A nanobody against the molybdopterin synthase sulfur carrier subunit

The surface covered by this nanobody combined a largely hydrophobic stretch of beta strands, a neighbouring helix and loops, and a C-terminal tail ending in two glycines. It belonged to the molybdopterin synthase sulfur carrier subunit from Pseudomonadota. Nothing was tested at the bench, and all structures and effects on binding described here were computed predictions.

Target sequence: MHLKIFFFAELRERMNREFIESEFQGVKNVRELQEKLEEKFEVLRGCFAESKLIKIAINHEYRSLDAELRDGDEVAFFPPVTGG

Starting nanobody: QVQLVESGGGLVQAGDSLRLSCAASGRTSRLYVMGWFRQALGKEREFVAVIIWFVGETYYTDSVKGRFTISRDNAKNTVYLQMNSLKPEDTAVYYCARGELYSNGNIRSVGRYKYWGQGTQVTVSS

Predicted complex (target, then binder):
Amino acid sequence: MHLKIFFFAELRERMNREFIESEFQGVKNVRELQEKLEEKFEVLRGCFAESKLIKIAINHEYRSLDAELRDGDEVAFFPPVTGG
Amino acid sequence: QVQLVESGGGLVQAGDSLRLSCAASGRTSRLYVMGWFRQALGKEREFVAVIIWFVGETYYTDSVKGRFTISRDNAKNTVYLQMNSLKPEDTAVYYCARGELYSNGNIRSVGRYKYWGQGTQVTVSS
């Protein structure tokens, strides 16, 4: 499946880019996507740990780790936002 | 380069409504925070409302909650501030601002915002 994946704040700095577009095989949900990303990009290791409270959005809506992924989805990972 | 152009300010009476618009142009990421600040005569610029563009999450200063609504138009790259039930205390120059979303930052802080509009005057008479 083809995904466009956006990284914010610390994640963007670690990746040294705002997004990637790539093909992912056998990825059913966001949890599996995060695992593949950590395998592919060493700089992301540990960044998706539950204690980091990373927020997830798919196609401009907040979603959970169990959310299904579809071909062409835009996925975004945020740090917790303060000042609200 | 990013340019912000505000419109919609004016002179109104207490209780009236106004809608401010802020059009962004130039190379802009969809991964940003935009909002409104205001500066009354003799005072420092203060936070009014902001929106996290990607997900549409909004934040307001307490004095405008329930009266002001920030919204966005993704197609026009434009942010709006609907100001209802205006009070003389709302009189100020209103500035549109755009910042990047960075960790450990307070999105209410003036120092977080790199790009600013020229400002539009809102005057509310009693």

Residues are numbered sequentially along each chain, without an antibody numbering scheme. At the start, binder L31 in the first antigen-binding loop (CDR1), F54 and V55 in CDR2, and L101 in CDR3 lay against the target's aromatic patch around F6, F8, Y62 and F78. Binder G105, I107 and R108 met the target's tail. Each variant was made from the best design so far, the incumbent, and compared with it.

1. The predicted outcome of R108I was no real change in binding. In CDR3, the arginine had rested on target G83 and hydrogen-bonded to its backbone. Isoleucine gave up that bond but lay against both G83 and G84 of the target, so added packing may have offset the lost polar contact. The substitution was not kept.

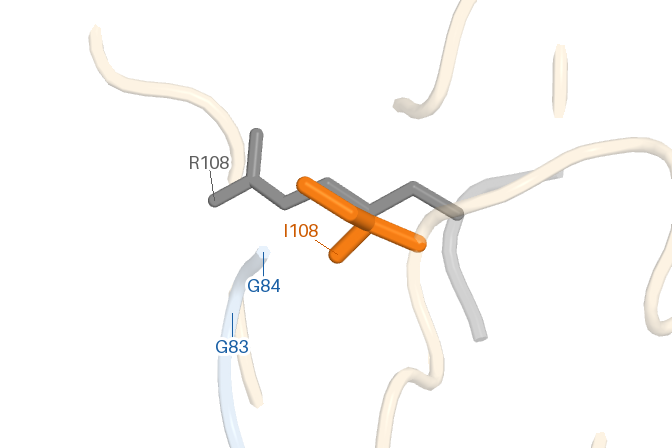
R108I beside target G83 and G84, with the old side chain in gray, the new one in orange and target residues in blue. Here and below, any dashes link polar atoms that lie close in one sampled model; the text goes by what most predictions agree on, which may be fewer bonds.

2. Next to the incumbent, the Y102L variant was predicted to bind about equally well. The CDR3 tyrosine had only grazed A9, R12 and E13 on the target helix, and leucine still brushed the first two. The ring apparently contributed little in this design, and the incumbent stayed.

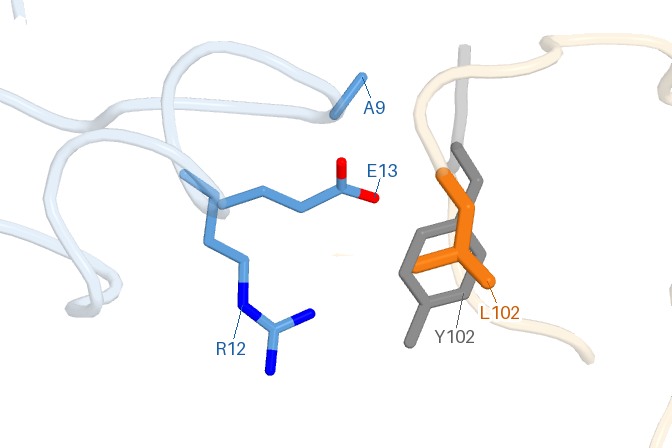
Y102L beside target A9, R12 and E13.

3. When binding was modelled for V55T, the result was a loss relative to the incumbent. The CDR2 valine had sat against target Y62 and F78, whereas the variant could not be placed reliably. Threonine has nearly the same shape but trades a methyl for a hydroxyl, which is probably costly to bury against aromatic rings. Valine was retained.

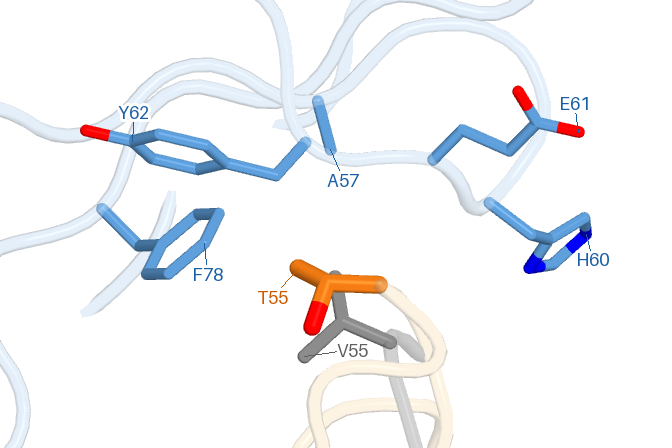
V55T among target residues including H60, Y62 and F78.

4. When the binder took on S29F and R30T, its predicted engagement with the target was enhanced. In CDR1, S29 had skimmed target E18, while F29 found no lasting partner. Conversely, R30 had lacked a stable contact, while T30 just reached target F6. Elsewhere, binder I52 gained packing on target F78, and binder Y102 on target A9. The benefit may have been indirect and could not be assigned to either substitution alone. Both entered the new incumbent.

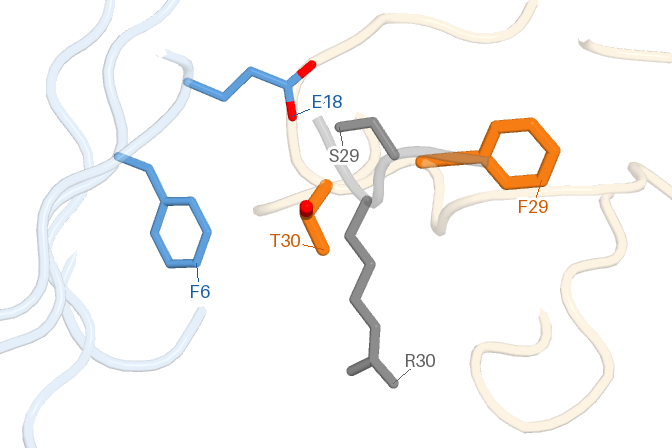
S29F and R30T with target F6 and E18.

5. Consider I52Y with S103R, a pair that badly hurt predicted binding. I52 in CDR2 had contacted target F78 and V81, and S103 in CDR3 had hydrogen-bonded to target E10 through backbone and side chain. No dependable pose emerged for the variant. Both replacements were larger, so crowding at either site was plausible, even though arginine might seem a natural partner for glutamate. Neither was kept.

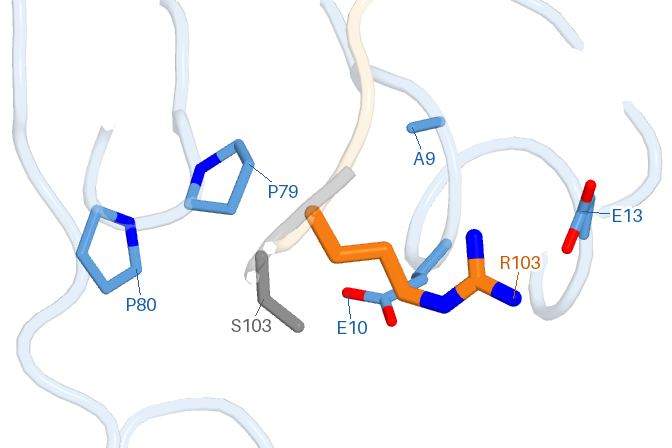
S103R laid onto the earlier design's pose, with target A9, E10, E13, P79 and P80.

6. The N104W variant showed far poorer predicted binding. The CDR3 asparagine had made no persistent contact with the target, and the variant's position was uncertain, so the contacts did not explain the loss. The loop as it stood may have been unable to accommodate a bulky indole ring. The incumbent stayed.

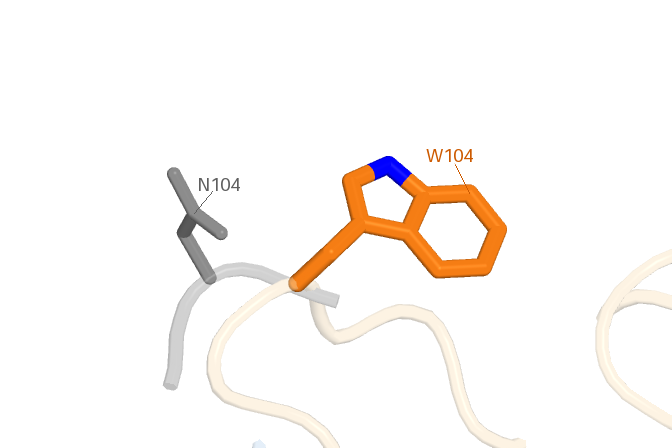
N104W, with no target residue close enough to be drawn.

7. The predicted outcome of N104W, G105M and N106D together was a gain in binding. In CDR3, W104 now packed against target L53 and P80 and made a backbone-to-backbone hydrogen bond with P80. Where glycine had only bonded to target T82, M105 also paired with that residue's backbone and leaned on target V81. D106, like the asparagine before it, made only glancing contact with the tail. Binder I107 gained a backbone pairing with target T82, although binder I52 left target V81. Since tryptophan alone had been harmful, its new neighbours probably helped the loop lie along the tail. All three were carried forward.

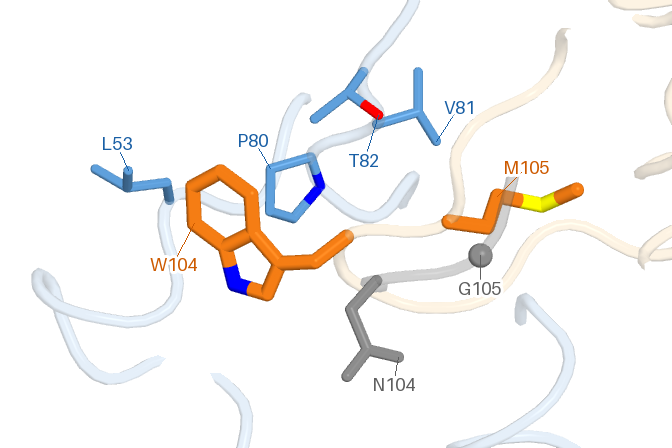
N104W and G105M with target L53, P80, V81 and T82.

8. Next to the incumbent, the F54S variant was predicted to bind far worse. The CDR2 phenylalanine had nestled among target F6, A57, H60, A76 and F78, with its backbone bonded to H60. With serine, no trustworthy arrangement was found. Such a small, polar side chain presumably left this mostly hydrophobic site unfilled, and it was discarded.

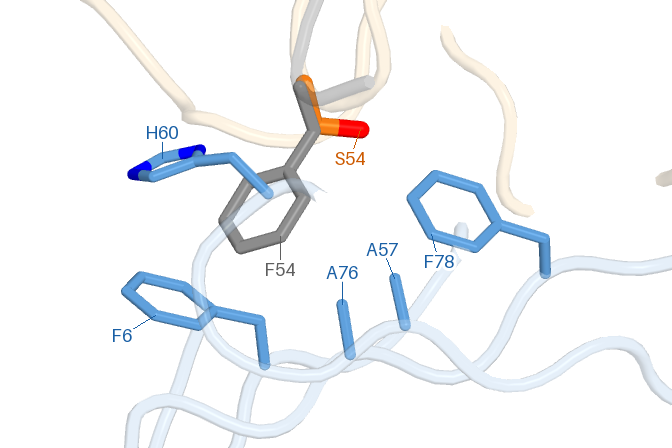
F54S laid onto the earlier design's pose, with target F6, A57, H60, A76 and F78.

9. Binding was next computed for F54T, and the result was a large loss relative to the incumbent. Again the ring's contacts with the target strands gave way to an unresolved pose. Threonine's extra methyl was apparently no substitute for a broad aromatic surface, and phenylalanine stayed.

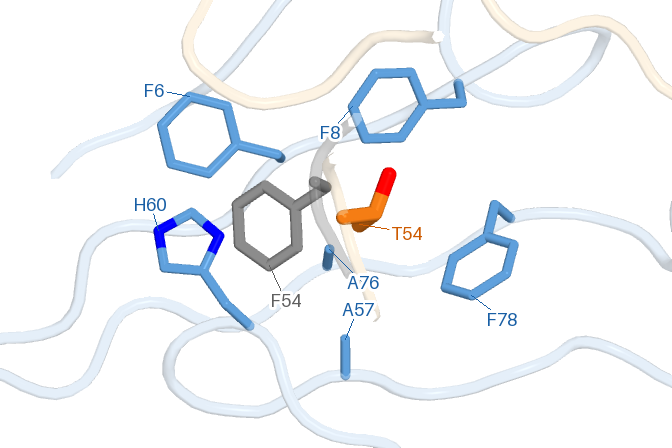
F54T with target F6, F8, A57, H60, A76 and F78.

10. When the binder took on V55I and W104Y, its expected engagement was severely impaired. I55 kept valine's contacts with target Y62 and F78. Y104 kept the packing and backbone bond at target P80 but no longer reached target L53, and binder L31 lost target F7, A76 and F78. Either the smaller ring in CDR3 or the extra bulk in CDR2 could have disturbed the fit. Both were dropped.

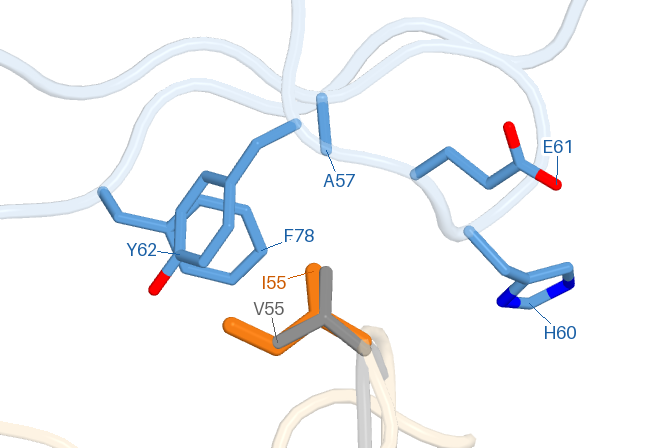
V55I among target residues including H60, Y62 and F78.

11. Consider S103A, W104N and I107V, all in CDR3, which together hurt predicted binding. A103 lost serine's hydrogen bonds to target E10. N104 held the backbone bond to target P80 but not the packing on L53 and P80, while V107 preserved isoleucine's contacts with target V81 and T82. Binder L31 again withdrew from target F7, A76 and F78, and new packing elsewhere apparently did not compensate. The parallel with variant 10 suggested that W104 helped seat the binder, though neither variant isolated it. The incumbent stayed.

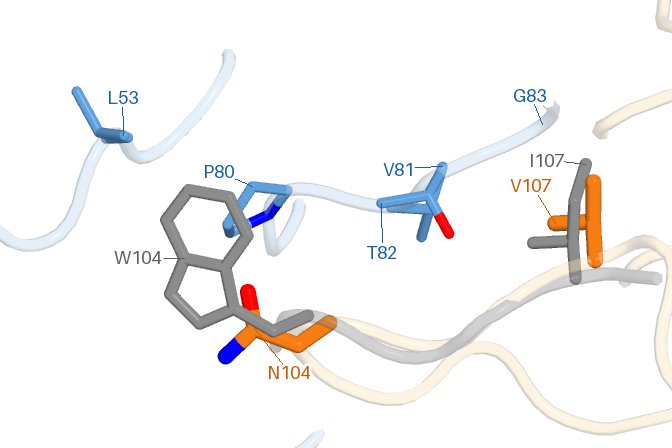
W104N and I107V with target L53, P80, V81, T82 and G83.

12. The E57L variant showed much poorer computed binding. The CDR2 glutamate had lain against target Y62 and hydrogen-bonded to it, whereas the variant had no well-defined placement. Leucine's side chain cannot accept a hydrogen bond, and this edge of the site, near the positively charged target K55, probably suited a carboxylate better. Glutamate was retained.

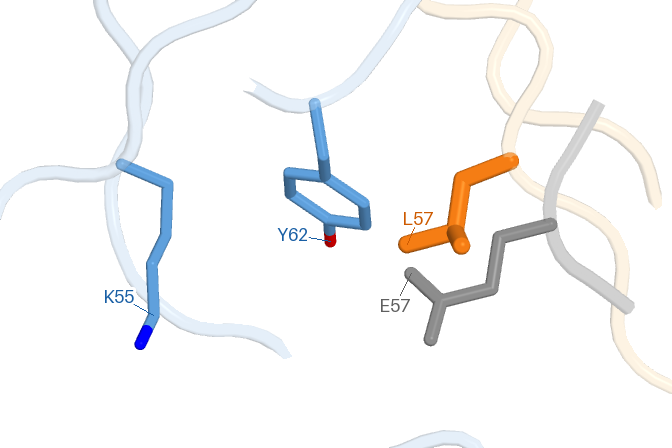
E57L with target K55 and Y62.

13. The predicted outcome of F54Y was a gain in binding. Tyrosine preserved phenylalanine's packing and its backbone bond to target H60, and added a hydrogen bond to target E74. Binder T30 also gained one to target E18. Serine and threonine had offered hydroxyls here too, so the likely advantage was a ring that filled the site while holding its hydroxyl within reach of the acid. This variant became the incumbent.

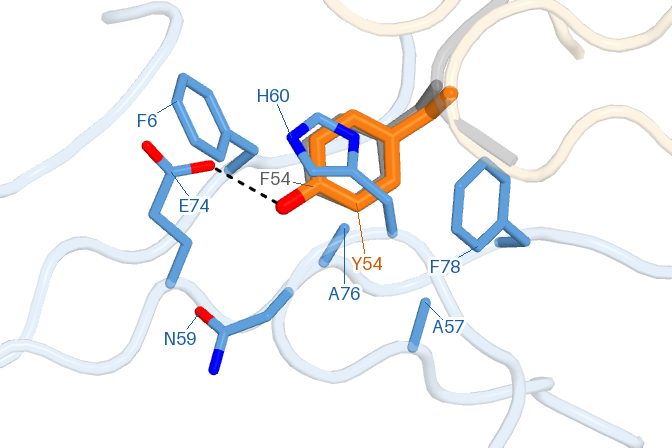
F54Y among target residues including F6, H60, E74 and F78.

14. Next to the incumbent, the Y32F variant was predicted to bind better. Neither ring at this CDR1 position made sustained contact with the target. Elsewhere, binder D106 gained a hydrogen bond to the backbone of target G84, while packing was lost between binder Y54 and target F6 and between binder Y59 and target G84. These scattered changes did not clearly explain the gain. Y32F was carried forward.

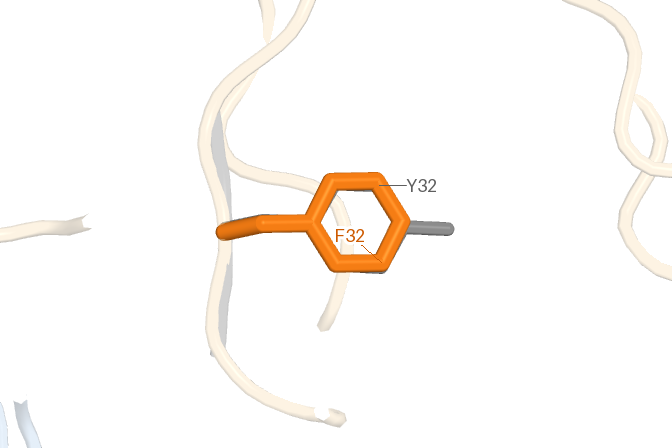
Y32F, with no target residue near enough to be drawn.

15. For S103A, V110L and R112G together, modelled binding came out roughly level with the incumbent. In CDR3, alanine kept serine's backbone hydrogen bond to target E10, and positions 110 and 112 had no steady hold on the target before or after. Binder E57 lost a salt bridge with target K55, and binder Y102 lost packing on target A9 and E10, perhaps balanced by new contacts from binder Y59 and I107 to the tail. None of the substitutions was kept.

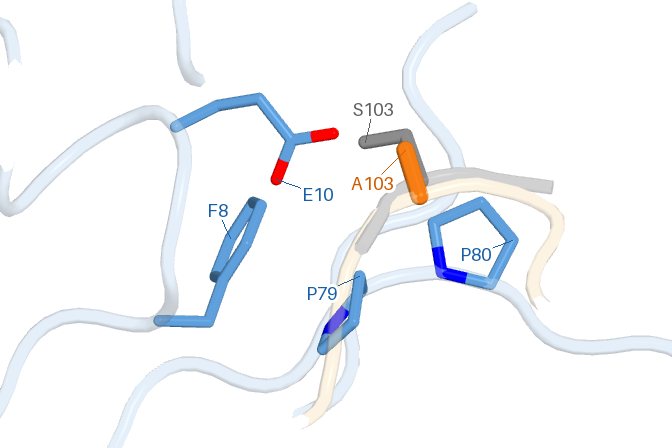
S103A with target F8, E10, P79 and P80.

16. When the binder took on L31H, I52V and L101R, one in each CDR, its predicted engagement was greatly impaired. L31 had spread across target F6, F7, F8, A76 and F78, but histidine merely brushed F8. V52 lost isoleucine's packing on target F78. R101 gave up leucine's contacts with target F78 and P79 and its backbone bond with target A9, only skimming the helix. The whole binder shifted. Stripping hydrophobic cover from target F78 was a likely cause, though the individual effects could not be separated. The incumbent stayed.

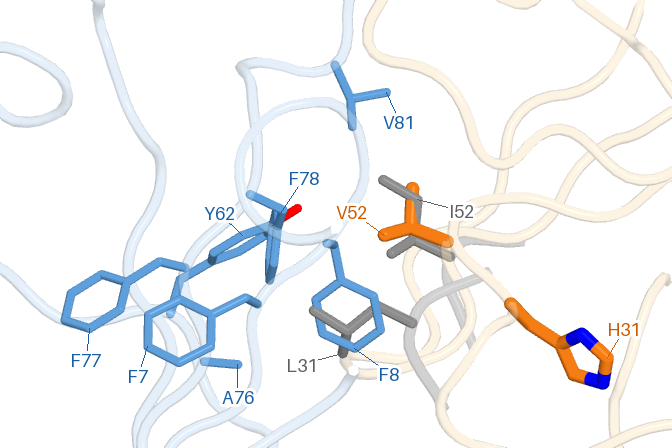
L31H and I52V with target residues including F7, F8, Y62, F78 and V81.

17. The variant with S103A and G111D showed essentially unchanged predicted binding. Alanine again maintained the backbone bond to target E10, suggesting that the serine hydroxyl was dispensable in this design. Position 111, also in CDR3, had no regular target partner as glycine or aspartate. Binder D106 lost its bond to target G84 at little apparent cost, and the incumbent remained.

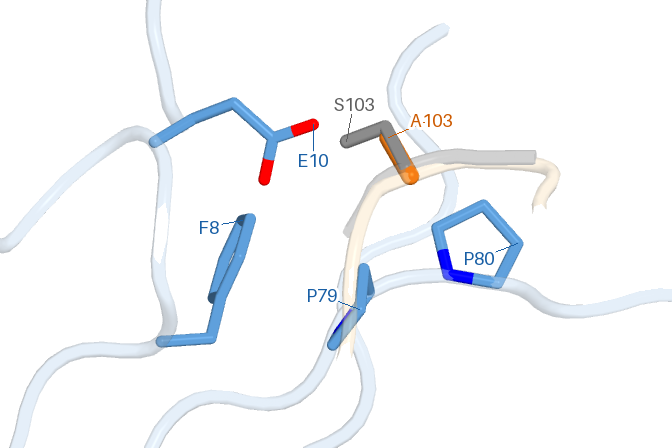
S103A beside target F8, E10, P79 and P80.

The best design overall was variant 14, which carried S29F, R30T, Y32F, F54Y, N104W, G105M and N106D. It was predicted to bind far better than the starting nanobody, and its interface was modelled with confidence.

Final nanobody: QVQLVESGGGLVQAGDSLRLSCAASGRTFTLFVMGWFRQALGKEREFVAVIIWYVGETYYTDSVKGRFTISRDNAKNTVYLQMNSLKPEDTAVYYCARGELYSWMDIRSVGRYKYWGQGTQVTVSS

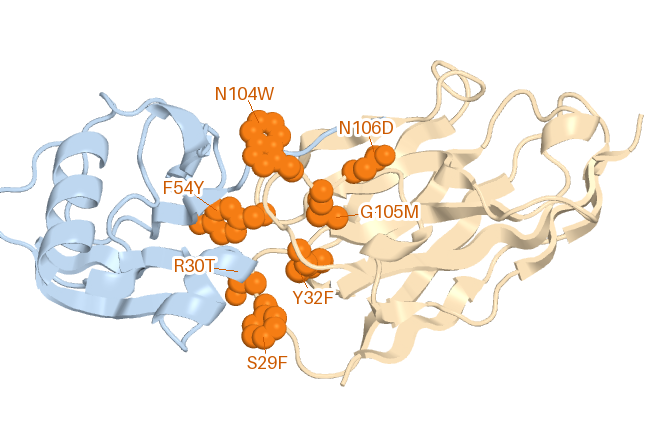
The whole final complex, with the target in pale blue, the binder in pale orange and side chains that differ from the start as orange spheres.

The predictions favored hydrophobic cover over target F78 and its neighbours, supplied by binder L31, I52, V55 and L101. At binder position 54 they favored an aromatic ring, best of all a tyrosine able to reach target E74. Beside it they preferred valine to threonine at 55, and glutamate to leucine at 57, facing target K55 and Y62.

Along the target's tail, they favored a CDR3 backbone paired with target P80 and T82, with binder I107 against target V81 and binder W104 against target L53 and P80. That tryptophan was favored only in the company of M105 and D106. In CDR1, the pair F29 and T30, which ended up against target F6, R12 and E18, was preferred, as was F32, probably for indirect reasons.

Binder positions 102, 103, 108 and 110 to 112 tolerated some changes without gain. The predictions argued against small polar residues at binder position 54, a hydroxyl at 55 and removal of the acid at 57. Less certainly, because these changes came in combinations, they also argued against added bulk at 52 and 103, polar or charged residues at 31 and 101, and shrinking W104 once its loop lay along the tail.